# Fv against an Endozoicomonas methyltransferase: what each mutation does

The target is a methyltransferase from Endozoicomonas, possibly one domain of it.

Target sequence: MAIIDILPSNLSGNVMELGCGWGHLIPMLREKYPDNKIEFWERSPIPATFTRVVYGIDVKRKDFFDANYSNAELIICYLFPDGMKRIETDIIPQLPKGCWVLTHTFSLSGRKPVQVIKADDLYKTPVYLYQIL

Starting Fv, VH and VL, each chain numbered sequentially: VH: EVQLQESGPSLVKPSQTLSLTCSVTGDSVDSDDWSWIRKFPGNKLEYMGYILYTGSTDYHPSLKSRISITRDTSKNQHYLQLSSVTTEDTATYYCANTRGDYWGEGTLVTVSA VL: DIVLTQSPATLSVTPGDSVSLSCRASQSVNKNLHWYQQKSHESPRLLIKYVSILESGIPSRFSGSGSGTDFTLSINSVETEDFGMYFCQQRFDGQRTFGGGTKLEIK

The two are predicted to dock like this:
Amino acid sequence: MAIIDILPSNLSGNVMELGCGWGHLIPMLREKYPDNKIEFWERSPIPATFTRVVYGIDVKRKDFFDANYSNAELIICYLFPDGMKRIETDIIPQLPKGCWVLTHTFSLSGRKPVQVIKADDLYKTPVYLYQIL
Amino acid sequence: EVQLQESGPSLVKPSQTLSLTCSVTGDSVDSDDWSWIRKFPGNKLEYMGYILYTGSTDYHPSLKSRISITRDTSKNQHYLQLSSVTTEDTATYYCANTRGDYWGEGTLVTVSA
Amino acid sequence: DIVLTQSPATLSVTPGDSVSLSCRASQSVNKNLHWYQQKSHESPRLLIKYVSILESGIPSRFSGSGSGTDFTLSINSVETEDFGMYFCQQRFDGQRTFGGGTKLEIK
């Protein structure tokens, strides 16, 4: 099952990818959400520069813990476990009610996901979908 | 048991560059994000800027032309440089992580002719 | 710049009193508002993050509330070790500023 299949349809707010890395999800997100503002965040300078050059987009390299989440409707996270703990303590409290959170590989420990899928890759990587109540 | 210690001169002349060191023990400097904050006479706090574990920096707009925050992973230290100081830069300088849960003891720097 | 206005500037109380300290932002900071304590001759100490989340080791008599532009730090039954300066801080949208502080002192 592909990540695109569990992402919510008809969003009116902002989409934010935290840790976009080498830009693997950018084409899919642009296709799924053609009319939404999509922000791409990557703190590592080399992947951020590659992604900016290859895809012709603005990649934000600042501390995304300080980003403006007021209009966020979908957050996509692909971070290592230490970064995932900070997501739960420092980002989740900032998100509007009803905001969707998708995590790749690592889950949020304090929340039950709405849906869990296995990516169609060699390792059957788990993908977790949450909604802020 | 992360500990931060500021070091550097306590007196700097106007127009010179203020250089401070933050020494980190109990954690690696490249495993966290680090910041500098100063407290003016009269108890006003100012957030000066930060350096992320990736090496990326961001600075207060009023300081951007004269501030530099850097790090040295081999020494487990991060640094503040503030150029062209005036007497209005007299303050107690603190290093901290960006989450604000670890702070150094602070060091008073006086800018005086 | 987002300006944080703290009131009152000084609050004189007797141990055992319950108090509220105000922080007002010049524009919305969503929930990106934090509280610090600074006692004489000490470094600032983070008390509360994201409006209402207590840091580890902070007594439960401290609590925070608010959103947008109006925020409150409450201390239920002030103890003698609570006297000192209290600062709010916003971290919204990549800019970080502090309020001017409230001094909590013994009456």

Everything below, structures and effects on binding alike, is computed from predicted models of the interface; nothing has been measured.

## 1. VL p.Asn30Ser

VL Asn30, in CDR-L1, uses its side chain to hydrogen-bond the backbone of the target's Gln94. The complex formed by the target and the binder bearing p.Asn30Ser is predicted to be far looser than with the starting design, which stays the best design so far. The model finds no reliable placement for Ser30. Serine is polar too, but shorter, so it may not reach Gln94 as well.

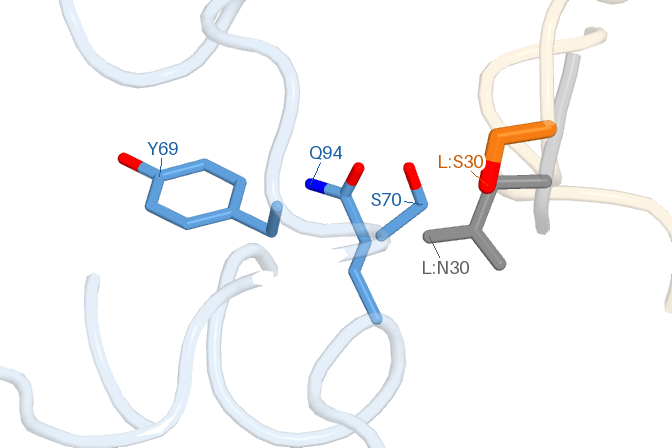
VL p.Asn30Ser near the target's Tyr69, Ser70 and Gln94, with the old side chain in gray, the new one in orange and target residues in blue. These views use one predicted model apiece and draw its polar contacts as dashes; the text follows the consensus of the predictions, so the two can differ.

## 2. VL p.Asn30Gln + p.Gly94Tyr

This mutant changes Asn30 again, along with VL Gly94 in CDR-L3, whose backbone hydrogen-bonds the backbone of the target's Asp66. Basically, p.Asn30Gln + p.Gly94Tyr pushes predicted binding sharply downward, and the starting design remains the best. Neither new residue is placed reliably. Both are bulkier than what they replace, which may disturb a close fit, but the pair can't be untangled.

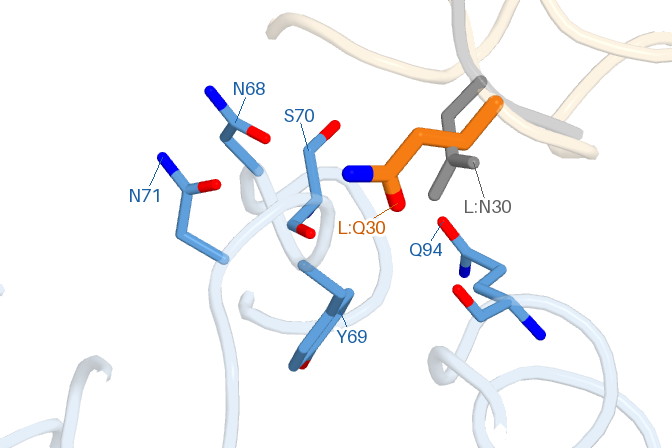
VL p.Asn30Gln laid onto the earlier design's pose, near the target's Asn68, Tyr69, Ser70, Asn71 and Gln94.

## 3. VL p.Ile53Pro

VL Ile53, in CDR-L2, rests against the target's Pro93. Carrying p.Ile53Pro, the complex with the target appears about as stable as the running best in the prediction, so the best design so far doesn't change. Pro53 keeps no lasting contact with the target. The likely reading is that Ile53's small greasy contact contributes little.

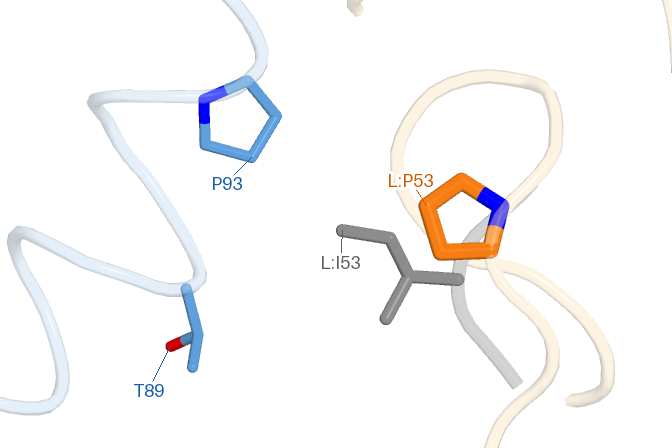
VL p.Ile53Pro near the target's Thr89 and Pro93.

## 4. VH p.Tyr53Asp

VH Tyr53, in CDR-H2, lies against the target's Arg43. Carrying p.Tyr53Asp, the binder is, in relation to the running best, greatly improved in predicted binding. It becomes the best design so far, and Asp53 is carried forward. Asp53 now forms a salt bridge with Arg43. A negative side chain probably suits this positively charged spot better than a neutral aromatic ring.

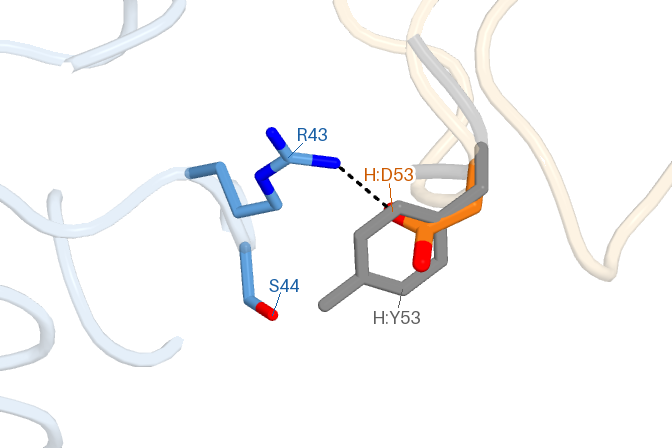
VH p.Tyr53Asp near the target's Arg43 and Ser44.

## 5. VL p.Phe92Val

VL Phe92, in CDR-L3, sits against the target's Asn68. It seems that the p.Phe92Val variant binds the target less strongly than the running best, as predicted, so the best design so far stays put. Val92 only grazes Asp66 and Asn68. Nearby, VL Asn32 loses its hydrogen bond to Gln94, Asp93 its contact with Asn68, and Gly94 its backbone hydrogen bond with Asp66. Valine is smaller and not aromatic, so it likely fills the space less well.

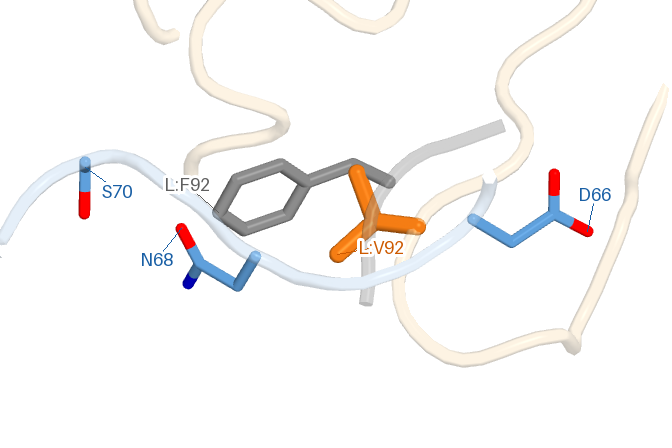
VL p.Phe92Val near the target's Asp66, Asn68 and Ser70.

## 6. VH p.Asp33Glu

VH Asp33, in CDR-H1, forms salt bridges with the target's Arg43 and Arg86, though it also sits near the like-charged Asp63. Once p.Asp33Glu is made, the interaction with the target is badly undermined, according to the prediction, and the best design so far is unchanged. Glu33 keeps both salt bridges, so the contacts don't explain the drop. The charge is the same; the extra length of glutamate may be what fits poorly.

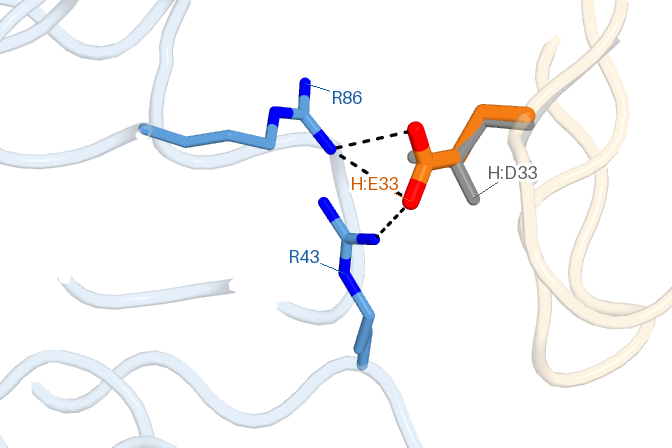
VH p.Asp33Glu near the target's Arg43 and Arg86.

## 7. VL p.Asn30Asp + p.Asp93Gly

Asn30 still hydrogen-bonds the backbone of Gln94. VL Asp93, in CDR-L3, touches Asn68 and pairs backbone to backbone with Asp66. The complex formed by the target and the binder bearing p.Asn30Asp + p.Asp93Gly is likely much looser than with the running best, by prediction, so the best design so far stands. Neither new residue settles into a trustworthy position. One mutation adds a negative charge and the other removes one along with its side chain; which matters more is unresolved.

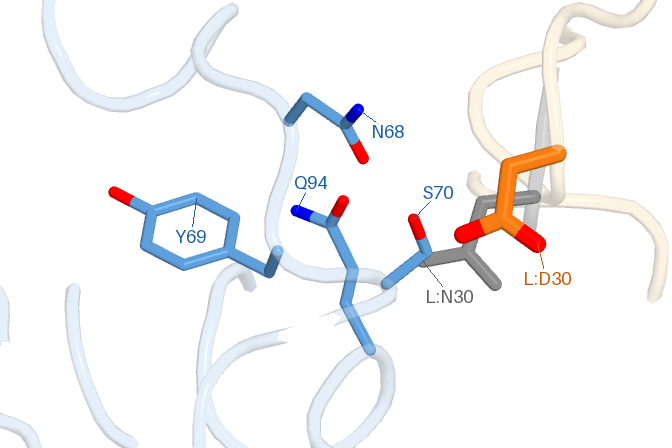
VL p.Asn30Asp near the target's Asn68, Tyr69, Ser70 and Gln94.

## 8. VL p.Arg91Phe

VL Arg91, in CDR-L3, makes only slight contact with the target's Asp66. Basically, p.Arg91Phe pushes predicted binding steeply downward, leaving the best design so far in place. Phe91 has no dependable position in the model. Losing a positive charge beside an acidic residue may hurt, but so slight a contact doesn't account for so large a drop.

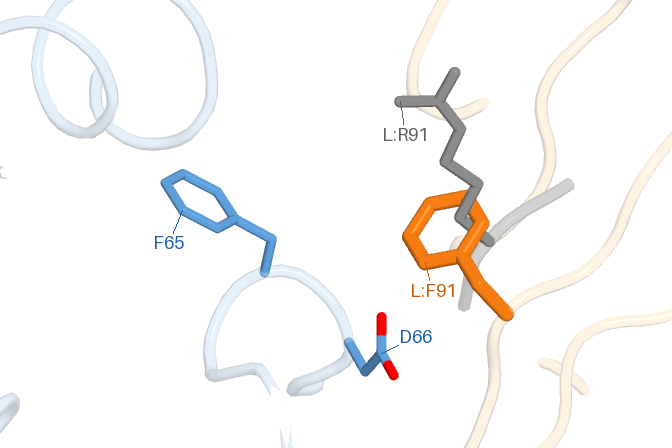
VL p.Arg91Phe near the target's Phe65 and Asp66.

## 9. VH p.Asp58Tyr + VL p.Ile53Asn

VH Asp58, in CDR-H2, forms a salt bridge with the target's Lys62, while VL Ile53 rests against Pro93. Carrying p.Asp58Tyr + p.Ile53Asn, the complex with the target appears less stable than the running best in the prediction, and the best design so far is kept. Tyr58 just brushes Lys62, and Asn53 just brushes Thr89 and Pro93. Loss of the acid facing Lys62 is a plausible cause, since p.Ile53Pro made little difference, but asparagine at 53 isn't tested alone.

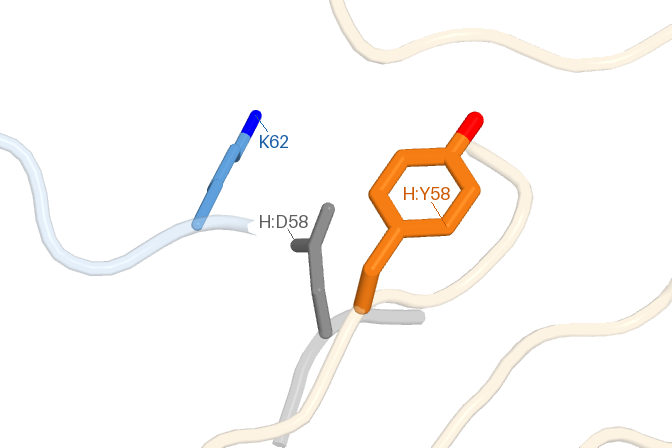
VH p.Asp58Tyr near the target's Lys62.

## 10. VL p.Phe92Lys

This mutant returns to VL Phe92 and its contact with Asn68. Carrying p.Phe92Lys, the binder is, in relation to the running best, severely impaired in predicted binding, so the best design so far holds. The model can't place Lys92 with any certainty. Like valine, lysine lacks the aromatic ring, and it also brings a charge, which probably suits this contact even less.

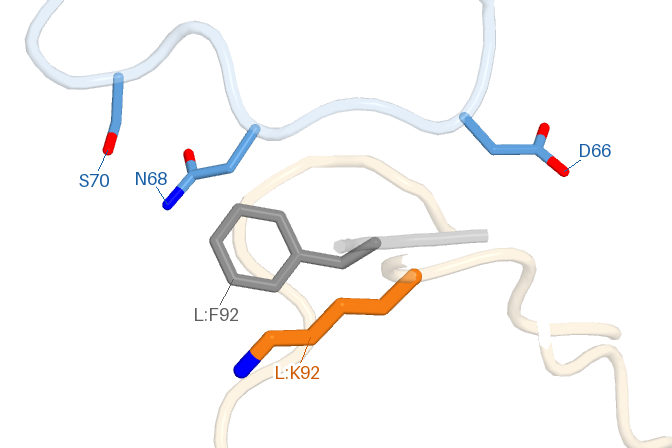
VL p.Phe92Lys near the target's Asp66, Asn68 and Ser70.

## 11. VH p.Asp53Trp

Here VH Asp53, with its salt bridge to Arg43, is replaced. It seems that the p.Asp53Trp variant binds the target far less strongly than the running best, as modelled, and Asp53 stays in the best design so far. Trp53 gets no reliable placement. Together with the earlier tyrosine, this suggests that negative charge matters more here than aromatic bulk.

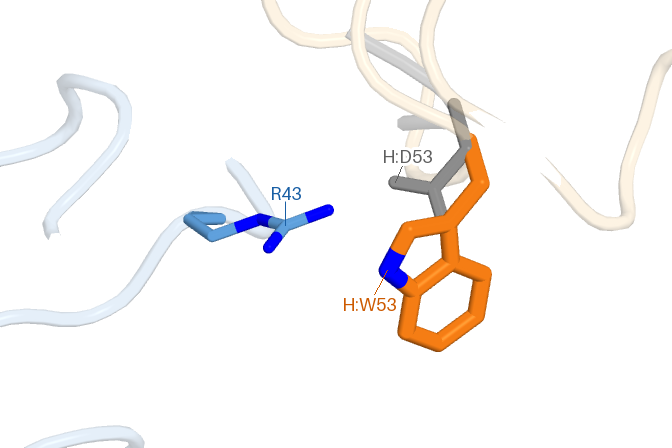
VH p.Asp53Trp near the target's Arg43.

## 12. VL p.Asn32Thr

VL Asn32, in CDR-L1, hydrogen-bonds the target's Gln94. Once p.Asn32Thr is made, the interaction with the target is strengthened, the prediction says; this mutant becomes the best design so far, and Thr32 is carried forward. Thr32 makes only light contact with Gln94. Elsewhere, VH Leu52 gains contact with Lys62, while VL Arg96 loses a salt bridge with Asp63. The contacts don't clearly explain the gain, though the old hydrogen bond seems dispensable.

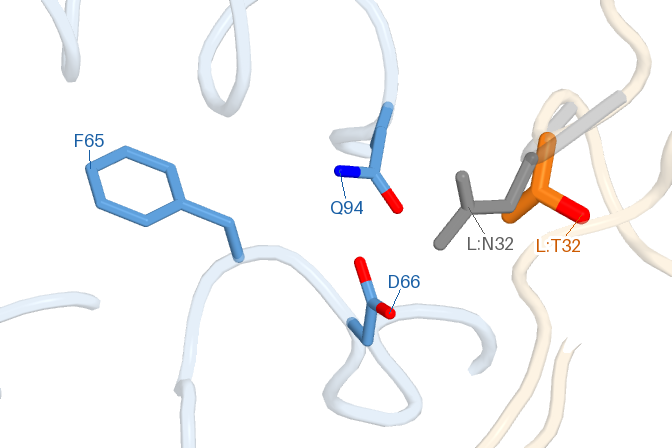
VL p.Asn32Thr near the target's Phe65, Asp66 and Gln94.

## 13. VH p.Ser56Gly

VH Ser56, in CDR-H2, hydrogen-bonds the target's Arg61. The complex formed by the target and the binder bearing p.Ser56Gly is likely little different from the running best, by prediction, so the best design so far doesn't change. Gly56 has no lasting contact with the target, which suggests the serine's hydrogen bond adds little.

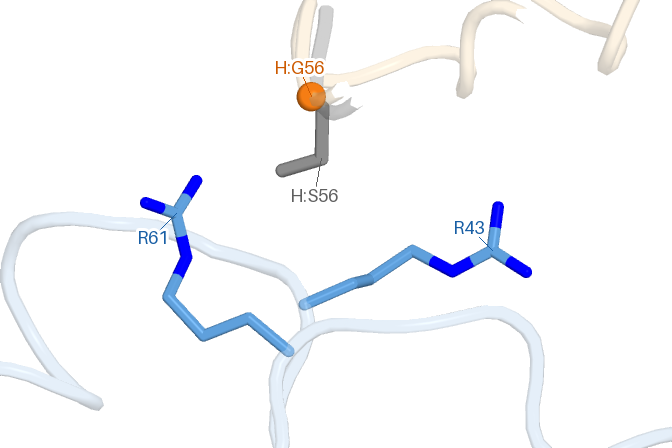
VH p.Ser56Gly near the target's Arg43 and Arg61.

## 14. VL p.Lys49Met

VL Lys49, a framework residue, forms a salt bridge with the target's Asp90. Basically, p.Lys49Met pushes predicted binding nowhere much, and the best design so far keeps Lys49. Met49 has only a faint contact with Asp90. VH Arg99 now reaches Asp90, while VH Leu52 loses contact with Asp63. Arg99, also positive, may partly make up for the missing lysine.

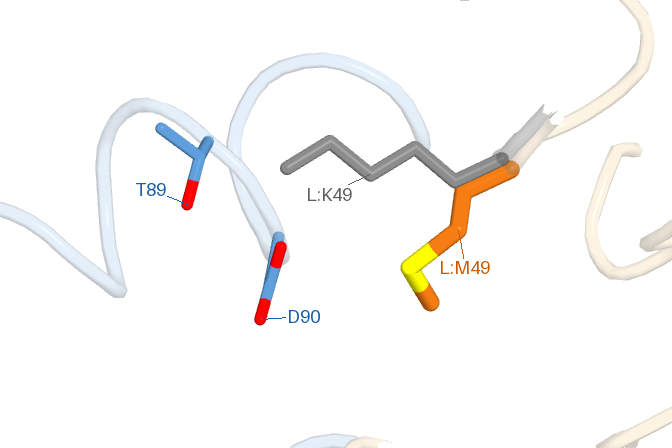
VL p.Lys49Met near the target's Thr89 and Asp90.

## 15. VH p.Asp32Asn + p.Ser56Tyr

VH Asp32, in CDR-H1, has no lasting contact with the target; Ser56 hydrogen-bonds Arg61. Carrying p.Asp32Asn + p.Ser56Tyr, the complex with the target appears more stable than the running best in the prediction. It becomes the best design so far, with both mutations carried forward. Asn32 still makes no lasting contact, while Tyr56 lies against Arg61 and Lys62. Leu52 loses Lys62 and Thr54 loses Ser44. Tyrosine's larger aromatic surface may help, but the pair isn't separated.

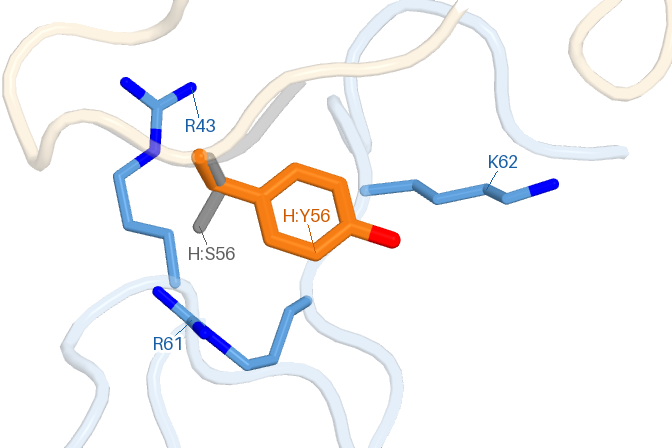
VH p.Ser56Tyr near the target's Arg43, Arg61 and Lys62.

## 16. VH p.Arg99Ala

VH Arg99, in CDR-H3, forms a salt bridge with the target's Asp90 but also sits against the like-charged Arg86. Carrying p.Arg99Ala, the binder is, in relation to the running best, essentially unchanged in predicted binding, so the best design so far keeps Arg99. Ala99 touches Arg86 only lightly. VH Asp33 loses its salt bridge with Arg86, and VL Asn30 its contact with Ser70. Arg99's attraction to Asp90 and repulsion from Arg86 may roughly cancel.

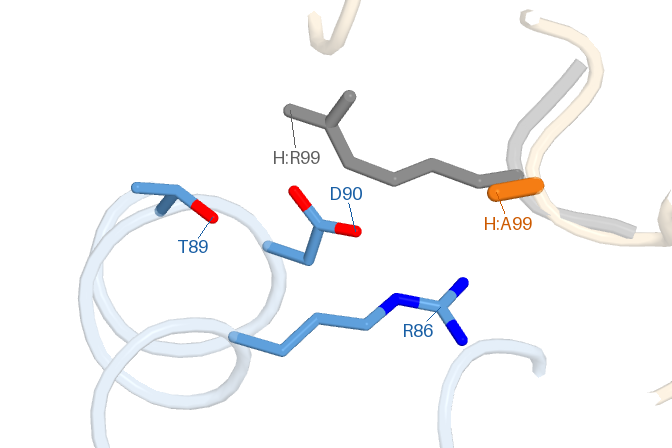
VH p.Arg99Ala near the target's Arg86, Thr89 and Asp90.

## The overall best

The best design overall is the mutant from trial 15, carrying VH p.Tyr53Asp, p.Asp32Asn and p.Ser56Tyr plus VL p.Asn32Thr. It is predicted to bind far better than the starting design.

Final Fv, VH and VL: VH: EVQLQESGPSLVKPSQTLSLTCSVTGDSVDSNDWSWIRKFPGNKLEYMGYILDTGYTDYHPSLKSRISITRDTSKNQHYLQLSSVTTEDTATYYCANTRGDYWGEGTLVTVSA VL: DIVLTQSPATLSVTPGDSVSLSCRASQSVNKTLHWYQQKSHESPRLLIKYVSILESGIPSRFSGSGSGTDFTLSINSVETEDFGMYFCQQRFDGQRTFGGGTKLEIK

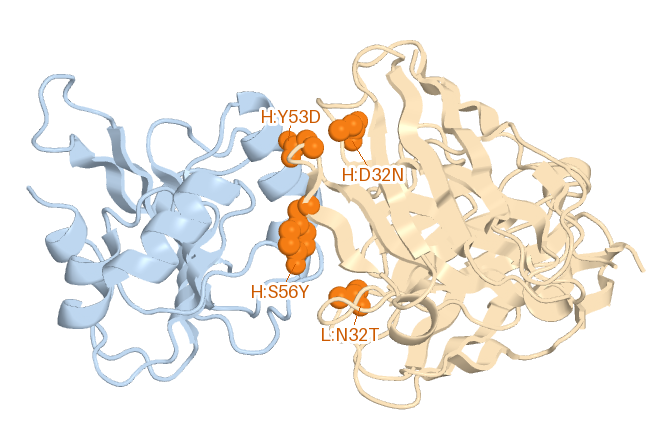
The whole final complex, with the target in pale blue, the binder in pale orange and the side chains that differ from the start as orange spheres.

## What this target wants from a binder

The predictions favor acidic VH side chains facing the target's basic patch. Position 53 wants aspartate against Arg43, not tyrosine or tryptophan. Position 33 wants aspartate specifically, since glutamate fares far worse despite the same charge. Aspartate at 58 looks useful against Lys62, though its only test came with a second mutation. Tyrosine at 56 is promising beside Arg61 and Lys62, with the same caveat.

On VL, the predictions favor phenylalanine at 92, where both valine and lysine lose out, and arginine at 91. Asparagine at 30 is best left alone: serine fails by itself, and glutamine and aspartate fail in pairs. Threonine at 32 is preferred to asparagine, for reasons the contacts leave open.

VL Ile53, VL Lys49 and VH Arg99 look more tolerant, each having at least one replacement that changes little. What to avoid is swapping out the acids that face Arg43, or assuming that a kept salt bridge or a lost hydrogen bond settles the outcome.